The starting design is a 71-residue helical minibinder, and its target is a DUF5986 family protein from Lactobacillales.

Target sequence: MKIDDNSMRDLVGAFTRSIKGDLEQNSIENDFVTANGEALYSWNYIFGSISKSAISNGLRYIVVNRNKIWKFVAVLSEDEEELVLFFKEKNLRNITSKFEGRPFHYLSCLLIKNAYLNGQEVVHQSTLFDSFDIDKKKEIYEKRTYEAQKMLKEDFDKIKTIYVCSKEEISGNVVSVTMNLFNERGEVVSQEDITKYMTLDYENTSAMNNANDKTPTIPKLKSEFNRDKEKPSIPREKRREKRENE

Starting binder: SLEERIDEVYDKMEDMLNHPEKVSVKDAKEMIAETRALMEIVPLEDAGLLEEGLMVFVDPMENYFGVPLEN

Predicted complex (target, then binder):
Amino acid sequence: MKIDDNSMRDLVGAFTRSIKGDLEQNSIENDFVTANGEALYSWNYIFGSISKSAISNGLRYIVVNRNKIWKFVAVLSEDEEELVLFFKEKNLRNITSKFEGRPFHYLSCLLIKNAYLNGQEVVHQSTLFDSFDIDKKKEIYEKRTYEAQKMLKEDFDKIKTIYVCSKEEISGNVVSVTMNLFNERGEVVSQEDITKYMTLDYENTSAMNNANDKTPTIPKLKSEFNRDKEKPSIPREKRREKRENE
Amino acid sequence: SLEERIDEVYDKMEDMLNHPEKVSVKDAKEMIAETRALMEIVPLEDAGLLEEGLMVFVDPMENYFGVPLEN
Repeated sequence: MKIDDNSMRDLVGAFTRSIKGDLEQNSIENDFVTANGEALYSWNYIFGSISKSAISNGLRYIVVNRNKIWKFVAVLSEDEEELVLFFKEKNLRNITSKFEGRPFHYLSCLLIKNAYLNGQEVVHQSTLFDSFDIDKKKEIYEKRTYEAQKMLKEDFDKIKTIYVCSKEEISGNVVSVTMNLFNERGEVVSQEDITKYMTLDYENTSAMNNANDKTPTIPKLKSEFNRDKEKPSIPREKRREKRENE
Repeated sequence: SLEERIDEVYDKMEDMLNHPEKVSVKDAKEMIAETRALMEIVPLEDAGLLEEGLMVFVDPMENYFGVPLEN
């Protein structure tokens, strides 16, 4: 993988950040008396943090629009030949465990770029796709290619490999991060534990080491992002004028 | 039409995500079941997009309610 250690540390830090501080700031600015909507802002804060982290490391990101309620951010390597997707491990397992039944999920479509890795998987099993005749396989491939071209636009031809960065959460806390490489069929080619790139500050919490402790302490992930973010940018913004004409 | 049902499902999920205080656990489970049932009868391209929507819907709602919404 071509993204360097410092860039990966910043991207993983952004991907795994706690958003408690951002939600608290938003509550203060809007005078909220409840925590309603807290979970609904989480991806917008995380993708905002990922995009800022990419720019500060000289990397491009892309925003992909899939449907009315889902947009996601993906990060390009410096030479633009590698694309990193970000998933919760639970969602990744759900998609890959039933991959043949999901021929047009966005992961399934993007993984056509990884076709050169077919035969390098750790475990190969015959799939329903393997039993399709040539015409059916061609139709699925053409539709997947079309969807991938729509998603990647001008970057489609340069991207050679799709990586999937996944995080495992227990009770809302990130406990591990994995860099996954799949073949075109969603079969594992490699998995690397990259949890070392998380910023975990348990031993350095203010309660243990600091005489100037303030309470409460927000976990330290991206000070520039937290400092610059006065208002969430996207999910509840005023989109009102265009909604009724669809 | 099937296209209209797809649009209605997206609109419902979006509304529930924006107004979770008006949503019961039962409502959220019914939304998931309705969406998965629709996935079985639409073209596979639309089923893929609907499942992407469910990924975005289920996790925030589970966090909001503090309980699992799927097995």

None of these binders has been made or tested; every structure and binding effect is a prediction.

The binder's third helix supplies most of the interface, running from the target's Phe104, past its Arg66 and Trp70, to its Asn36. Acidic side chains along this helix pair with target lysines and arginines, while the first helix rests against the target loop containing Asn67, Lys68 and Ile69. Each new design is compared with the parent sequence, meaning the best one so far.

The first design combines Met55→Gln and Glu62→Ile. The methionine lies against target Asn91 and Ile95, and the glutamate forms a salt bridge with target Lys90. The pair is predicted to be damaging, and no reliable bound arrangement emerges. Losing either the nonpolar packing or the charge pair could be responsible.

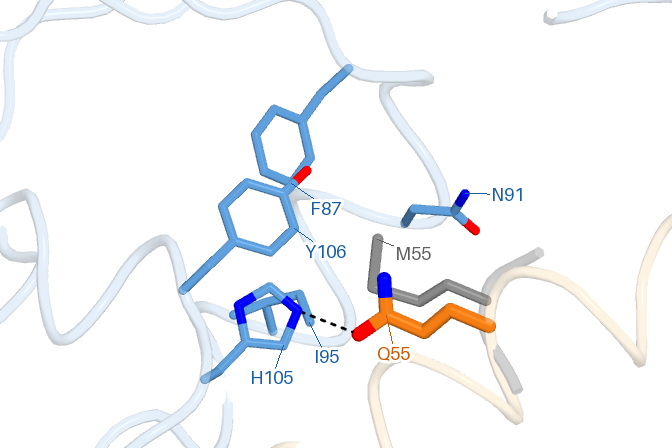
Met55→Gln near target Asn91 and Ile95, with the old side chain in gray, the new one in orange and target residues in blue. These views use one predicted model apiece and draw its polar contacts as dashes; some don't hold up in repeat predictions, and the text doesn't count them.

Next come Glu51→Trp and Asn63→Leu. Binder Glu51 touches target Ile95 and pairs with target Arg102, while Asn63 only grazes target Ala39 and Lys88. These mutations are also predicted to be damaging. The binder's placement becomes uncertain, perhaps because a bulky, neutral tryptophan cannot replace the salt bridge.

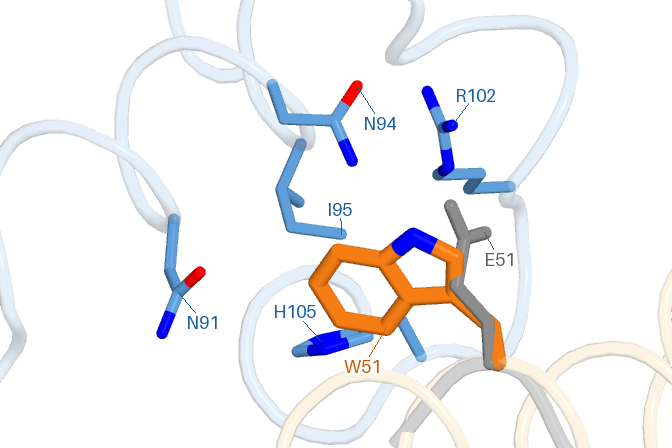
Glu51→Trp laid onto the parent's pose, beside target Ile95, Arg102 and His105.

Leu44→Tyr and Glu52→Gln follow. The leucine rests on target Pro103 and Phe104; the glutamate forms a salt bridge with target Arg66 and a hydrogen bond to the backbone of target Tyr106. The predicted effect is damaging, with no dependable pose. Glutamine keeps glutamate's shape but not its charge, a plausible cause, although the larger ring at position 44 may contribute.

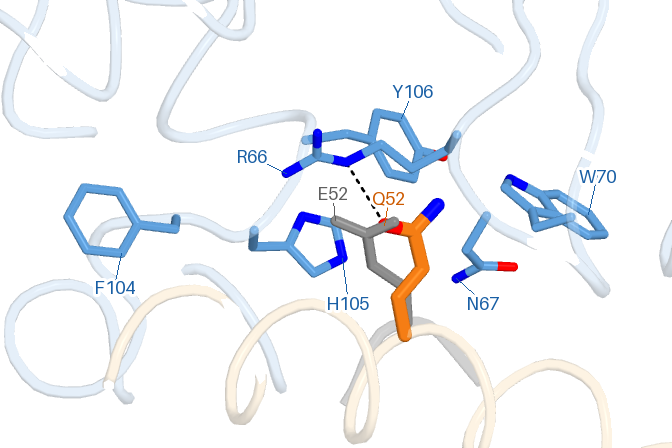
Glu52→Gln among target Arg66, His105 and Tyr106.

On the first helix, Leu17→Phe enlarges a side chain that touches target Leu40. This mutation alone is predicted to be damaging. A rigid ring may fit less well than leucine, but there is no trustworthy complex in which to check.

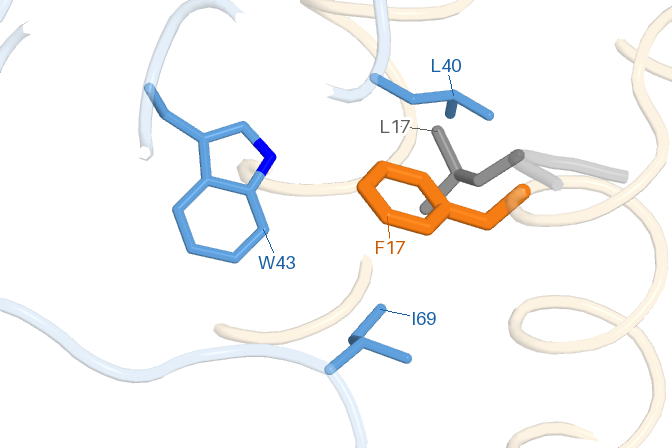
Leu17→Phe beside target Leu40, Trp43 and Ile69.

Pro60→Thr replaces a third-helix proline that sits against target Ala39 and Leu40. It is predicted to be strongly advantageous. The binder shifts, with Thr60 against target Leu40 and binder Leu17 now reaching target Ile69. Proline cannot donate a helical backbone hydrogen bond, so replacing it may let the helix settle better on the target. This design becomes the parent sequence.

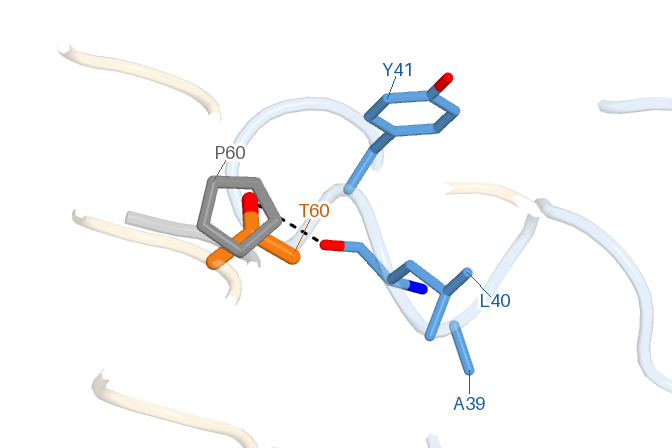
Pro60→Thr next to target Ala39, Leu40 and Tyr41.

In this background, Glu52→Gln returns alongside Tyr64→Ser. Binder Glu52 still engages target Arg66 and Tyr106, whereas Tyr64 now has no consistent partner. The combination is predicted to be severely damaging, and the binder cannot be placed with confidence. Suspicion falls on the lost charge, though the two effects are not separated.

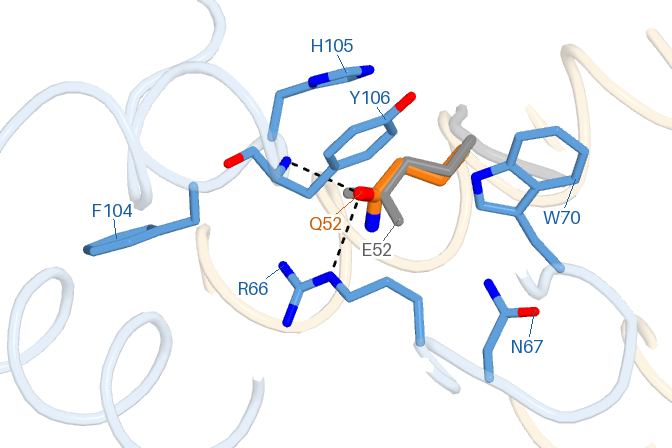
Glu52→Gln with target Arg66, Trp70 and Tyr106.

Glu52→Tyr changes only that glutamate, tucked among target Arg66, His105 and Tyr106. The result is predicted to be severely damaging, again without a credible pose. This time position 52 is isolated, and the site appears to need a carboxylate that can both pair with arginine and accept a backbone hydrogen bond.

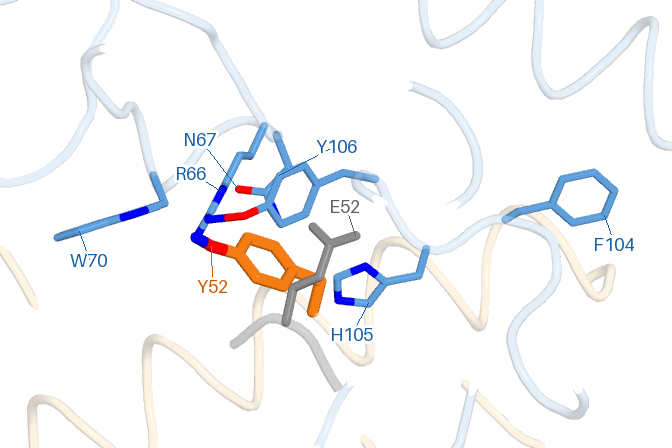
Glu52→Tyr among target Arg66, His105 and Tyr106.

Leu44→Ser and Glu45→Gln alter neighbors that both touch target Phe104. The leucine also meets target Pro103, and the glutamate pairs with target Lys143. Together they are predicted to be damaging. In a shifted pose, both new residues still reach Phe104, and Gln45 hydrogen-bonds to target Glu147. That bond probably fails to repay the lost salt bridge and proline contact.

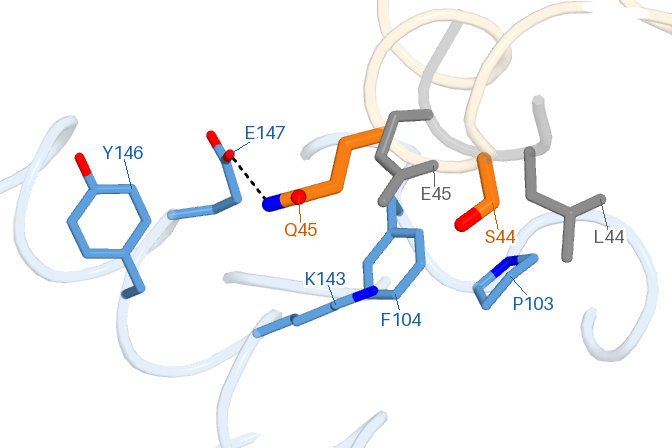
Leu44→Ser and Glu45→Gln near target Pro103, Phe104, Lys143 and Glu147.

Another design carries Tyr10→Asp and Glu14→Gln. The tyrosine leans on target Asn67, while the glutamate just brushes target Lys68 and Ile69. The change is predicted to be damaging. Gln14 gains a hydrogen bond to the backbone of target Lys68, but Asp10 hardly reaches the loop and binder Leu17 loses target Ile69. Packing here may be worth more than an added polar bond.

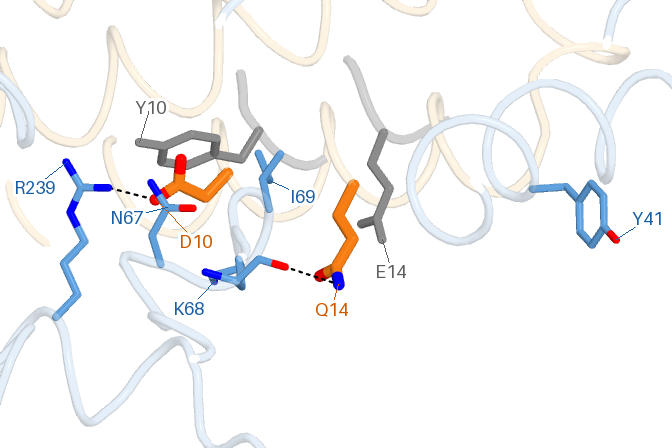
Tyr10→Asp and Glu14→Gln along target Asn67, Lys68 and Ile69.

Glu14→Lys reverses the charge of that lightly engaged glutamate, and Val56→Leu lengthens a side chain touching target Ile69 and Trp70. This pairing is predicted to be advantageous. Lys14 settles against Ile69, while Leu56 keeps valine's partners and adds target Trp43. Better coverage of this hydrophobic patch is a likely explanation, though neither mutation can be credited alone. Both enter the parent sequence.

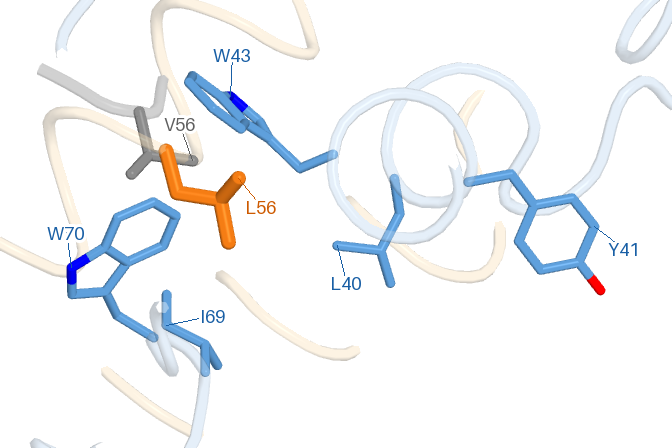
Val56→Leu facing target Trp43, Ile69 and Trp70.

Gly48→Lys then arrives with the reversal Leu56→Val. The glycine scarcely meets target Phe104 and His105, and the leucine spans target Trp43, Ile69 and Trp70. A strongly damaging effect is predicted. Lys48 reaches target Phe104 and forms a salt bridge with target Glu147, but the binder moves, its Leu44 and Glu45 lose some packing, and Val56 retains only Trp70. The long lysine may displace the helix while valine covers less of the patch.

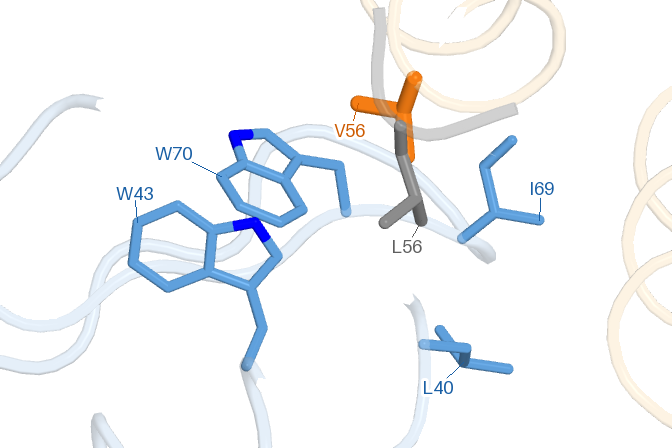
Leu56→Val beside target Trp43, Ile69 and Trp70.

The next design has Leu49→Asp and Phe65→Leu. Binder Leu49 lies along target Arg66 and makes a backbone hydrogen bond to target Asn67; Phe65 has no stable target contact. These mutations are predicted to be very damaging, leaving the pose unresolved. An acid near arginine might seem attractive, but leucine's packing may matter more, and losing the phenylalanine could disturb the binder's own fold.

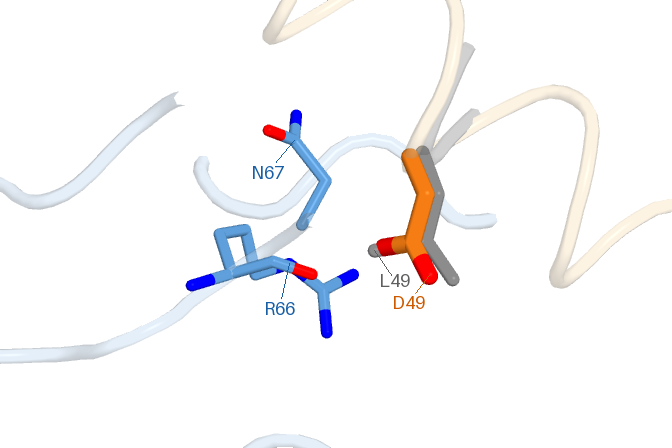
Leu49→Asp next to target Arg66 and Asn67.

Val9→Ala and Gly48→Ala change a valine with no regular target partner and the glycine skimming target Phe104 and His105. The design is predicted to be advantageous. Ala48 rests on Phe104, while Ala9 stays out of the interface. Elsewhere, binder Glu21 and Asp59 gain hydrogen bonds to target Asn36 and Trp43, respectively, and binder Met55 trades target Ile95 for Trp70. Alanine at 48 may fill a small gap and steady the helix, but its contribution is not isolated. The parent sequence takes both alanines.

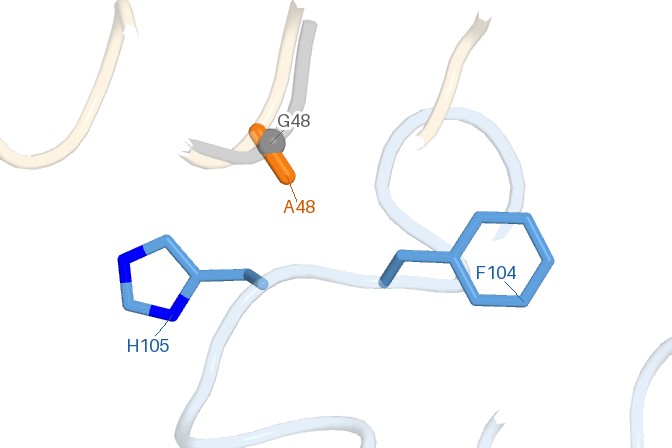
Gly48→Ala beside target Phe104 and His105.

Glu45→Gly and Leu49→Pro replace the glutamate paired with target Lys143 and the leucine lying on target Arg66. The predicted outcome is strongly damaging. Pro49 keeps the backbone hydrogen bond to target Asn67, but the salt bridge and leucine packing disappear, as do the recently gained bonds from binder Glu21 and Asp59. Glycine and proline both tend to destabilize helices, which may add to the cost.

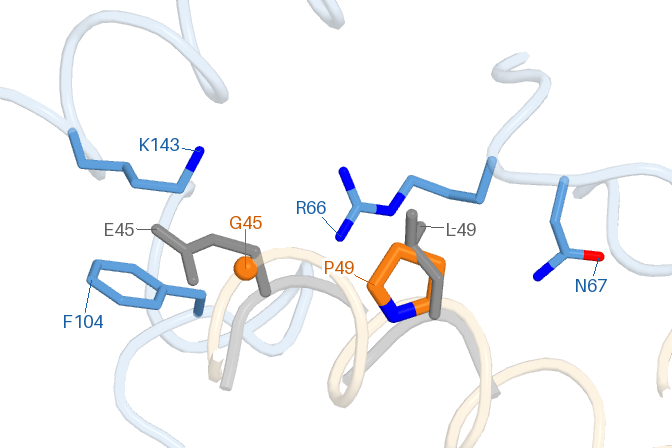
Glu45→Gly and Leu49→Pro near target Arg66, Asn67, Phe104 and Lys143.

Tyr10→Ala removes a ring lying against target Asn67 and Lys68, while Ala48→Lys extends the side chain on target Phe104. This design is predicted to be severely damaging and yields no convincing pose. Lost loop packing, crowding at position 48, or both could explain it.

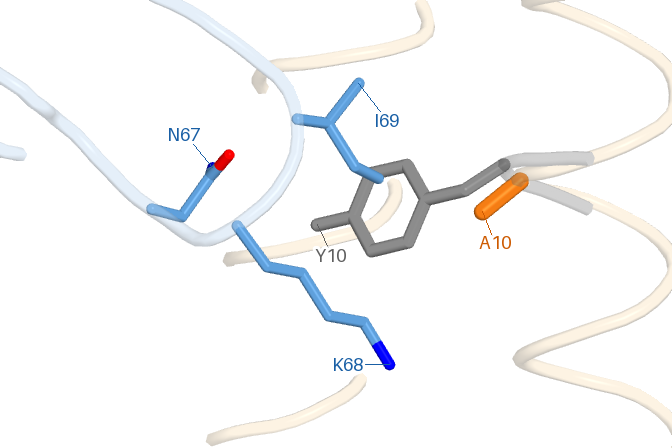
Tyr10→Ala beside target Asn67, Lys68 and Ile69.

The best design overall carries Val9→Ala, Glu14→Lys, Gly48→Ala, Val56→Leu and Pro60→Thr. Together they are predicted to be strongly advantageous relative to the start, with a confidently modelled interface.

Final binder: SLEERIDEAYDKMKDMLNHPEKVSVKDAKEMIAETRALMEIVPLEDAALLEEGLMLFVDTMENYFGVPLEN

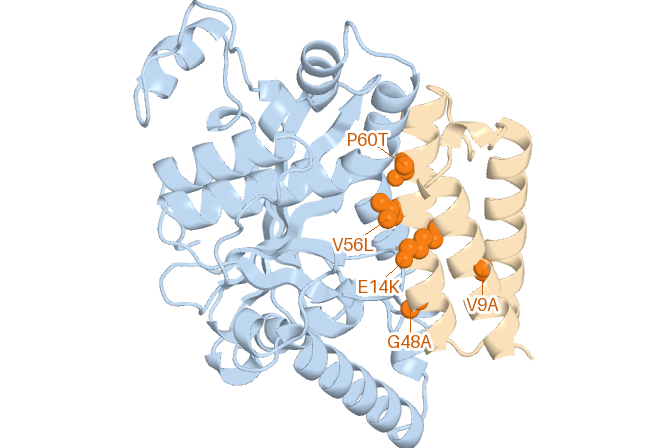
The whole final complex, with the target in pale blue, the binder in pale orange and side chains that differ from the start as orange spheres.

Against this target, the predictions favor a well-formed third helix that mixes acids with nonpolar side chains. The clearest evidence supports glutamate at binder position 52, facing target Arg66 and Tyr106, and threonine rather than proline at 60. Paired mutations suggest keeping binder Glu45, Glu51 and Glu62 opposite target Lys143, Arg102 and Lys90. They also point to leucine at 44 and a small alanine at 48 against target Phe104, leucine at 49 along target Arg66, and methionine at 55 and leucine at 56 around target Trp70.

On the first helix, the favored binder covers the target's Asn67 to Ile69 loop with Tyr10, Lys14 and Leu17. The predictions argue against phenylalanine at 17, lysine at 48, neutralizing the paired acids, and putting glycine or proline into the third helix. They also discourage giving up established packing for a new hydrogen bond or salt bridge.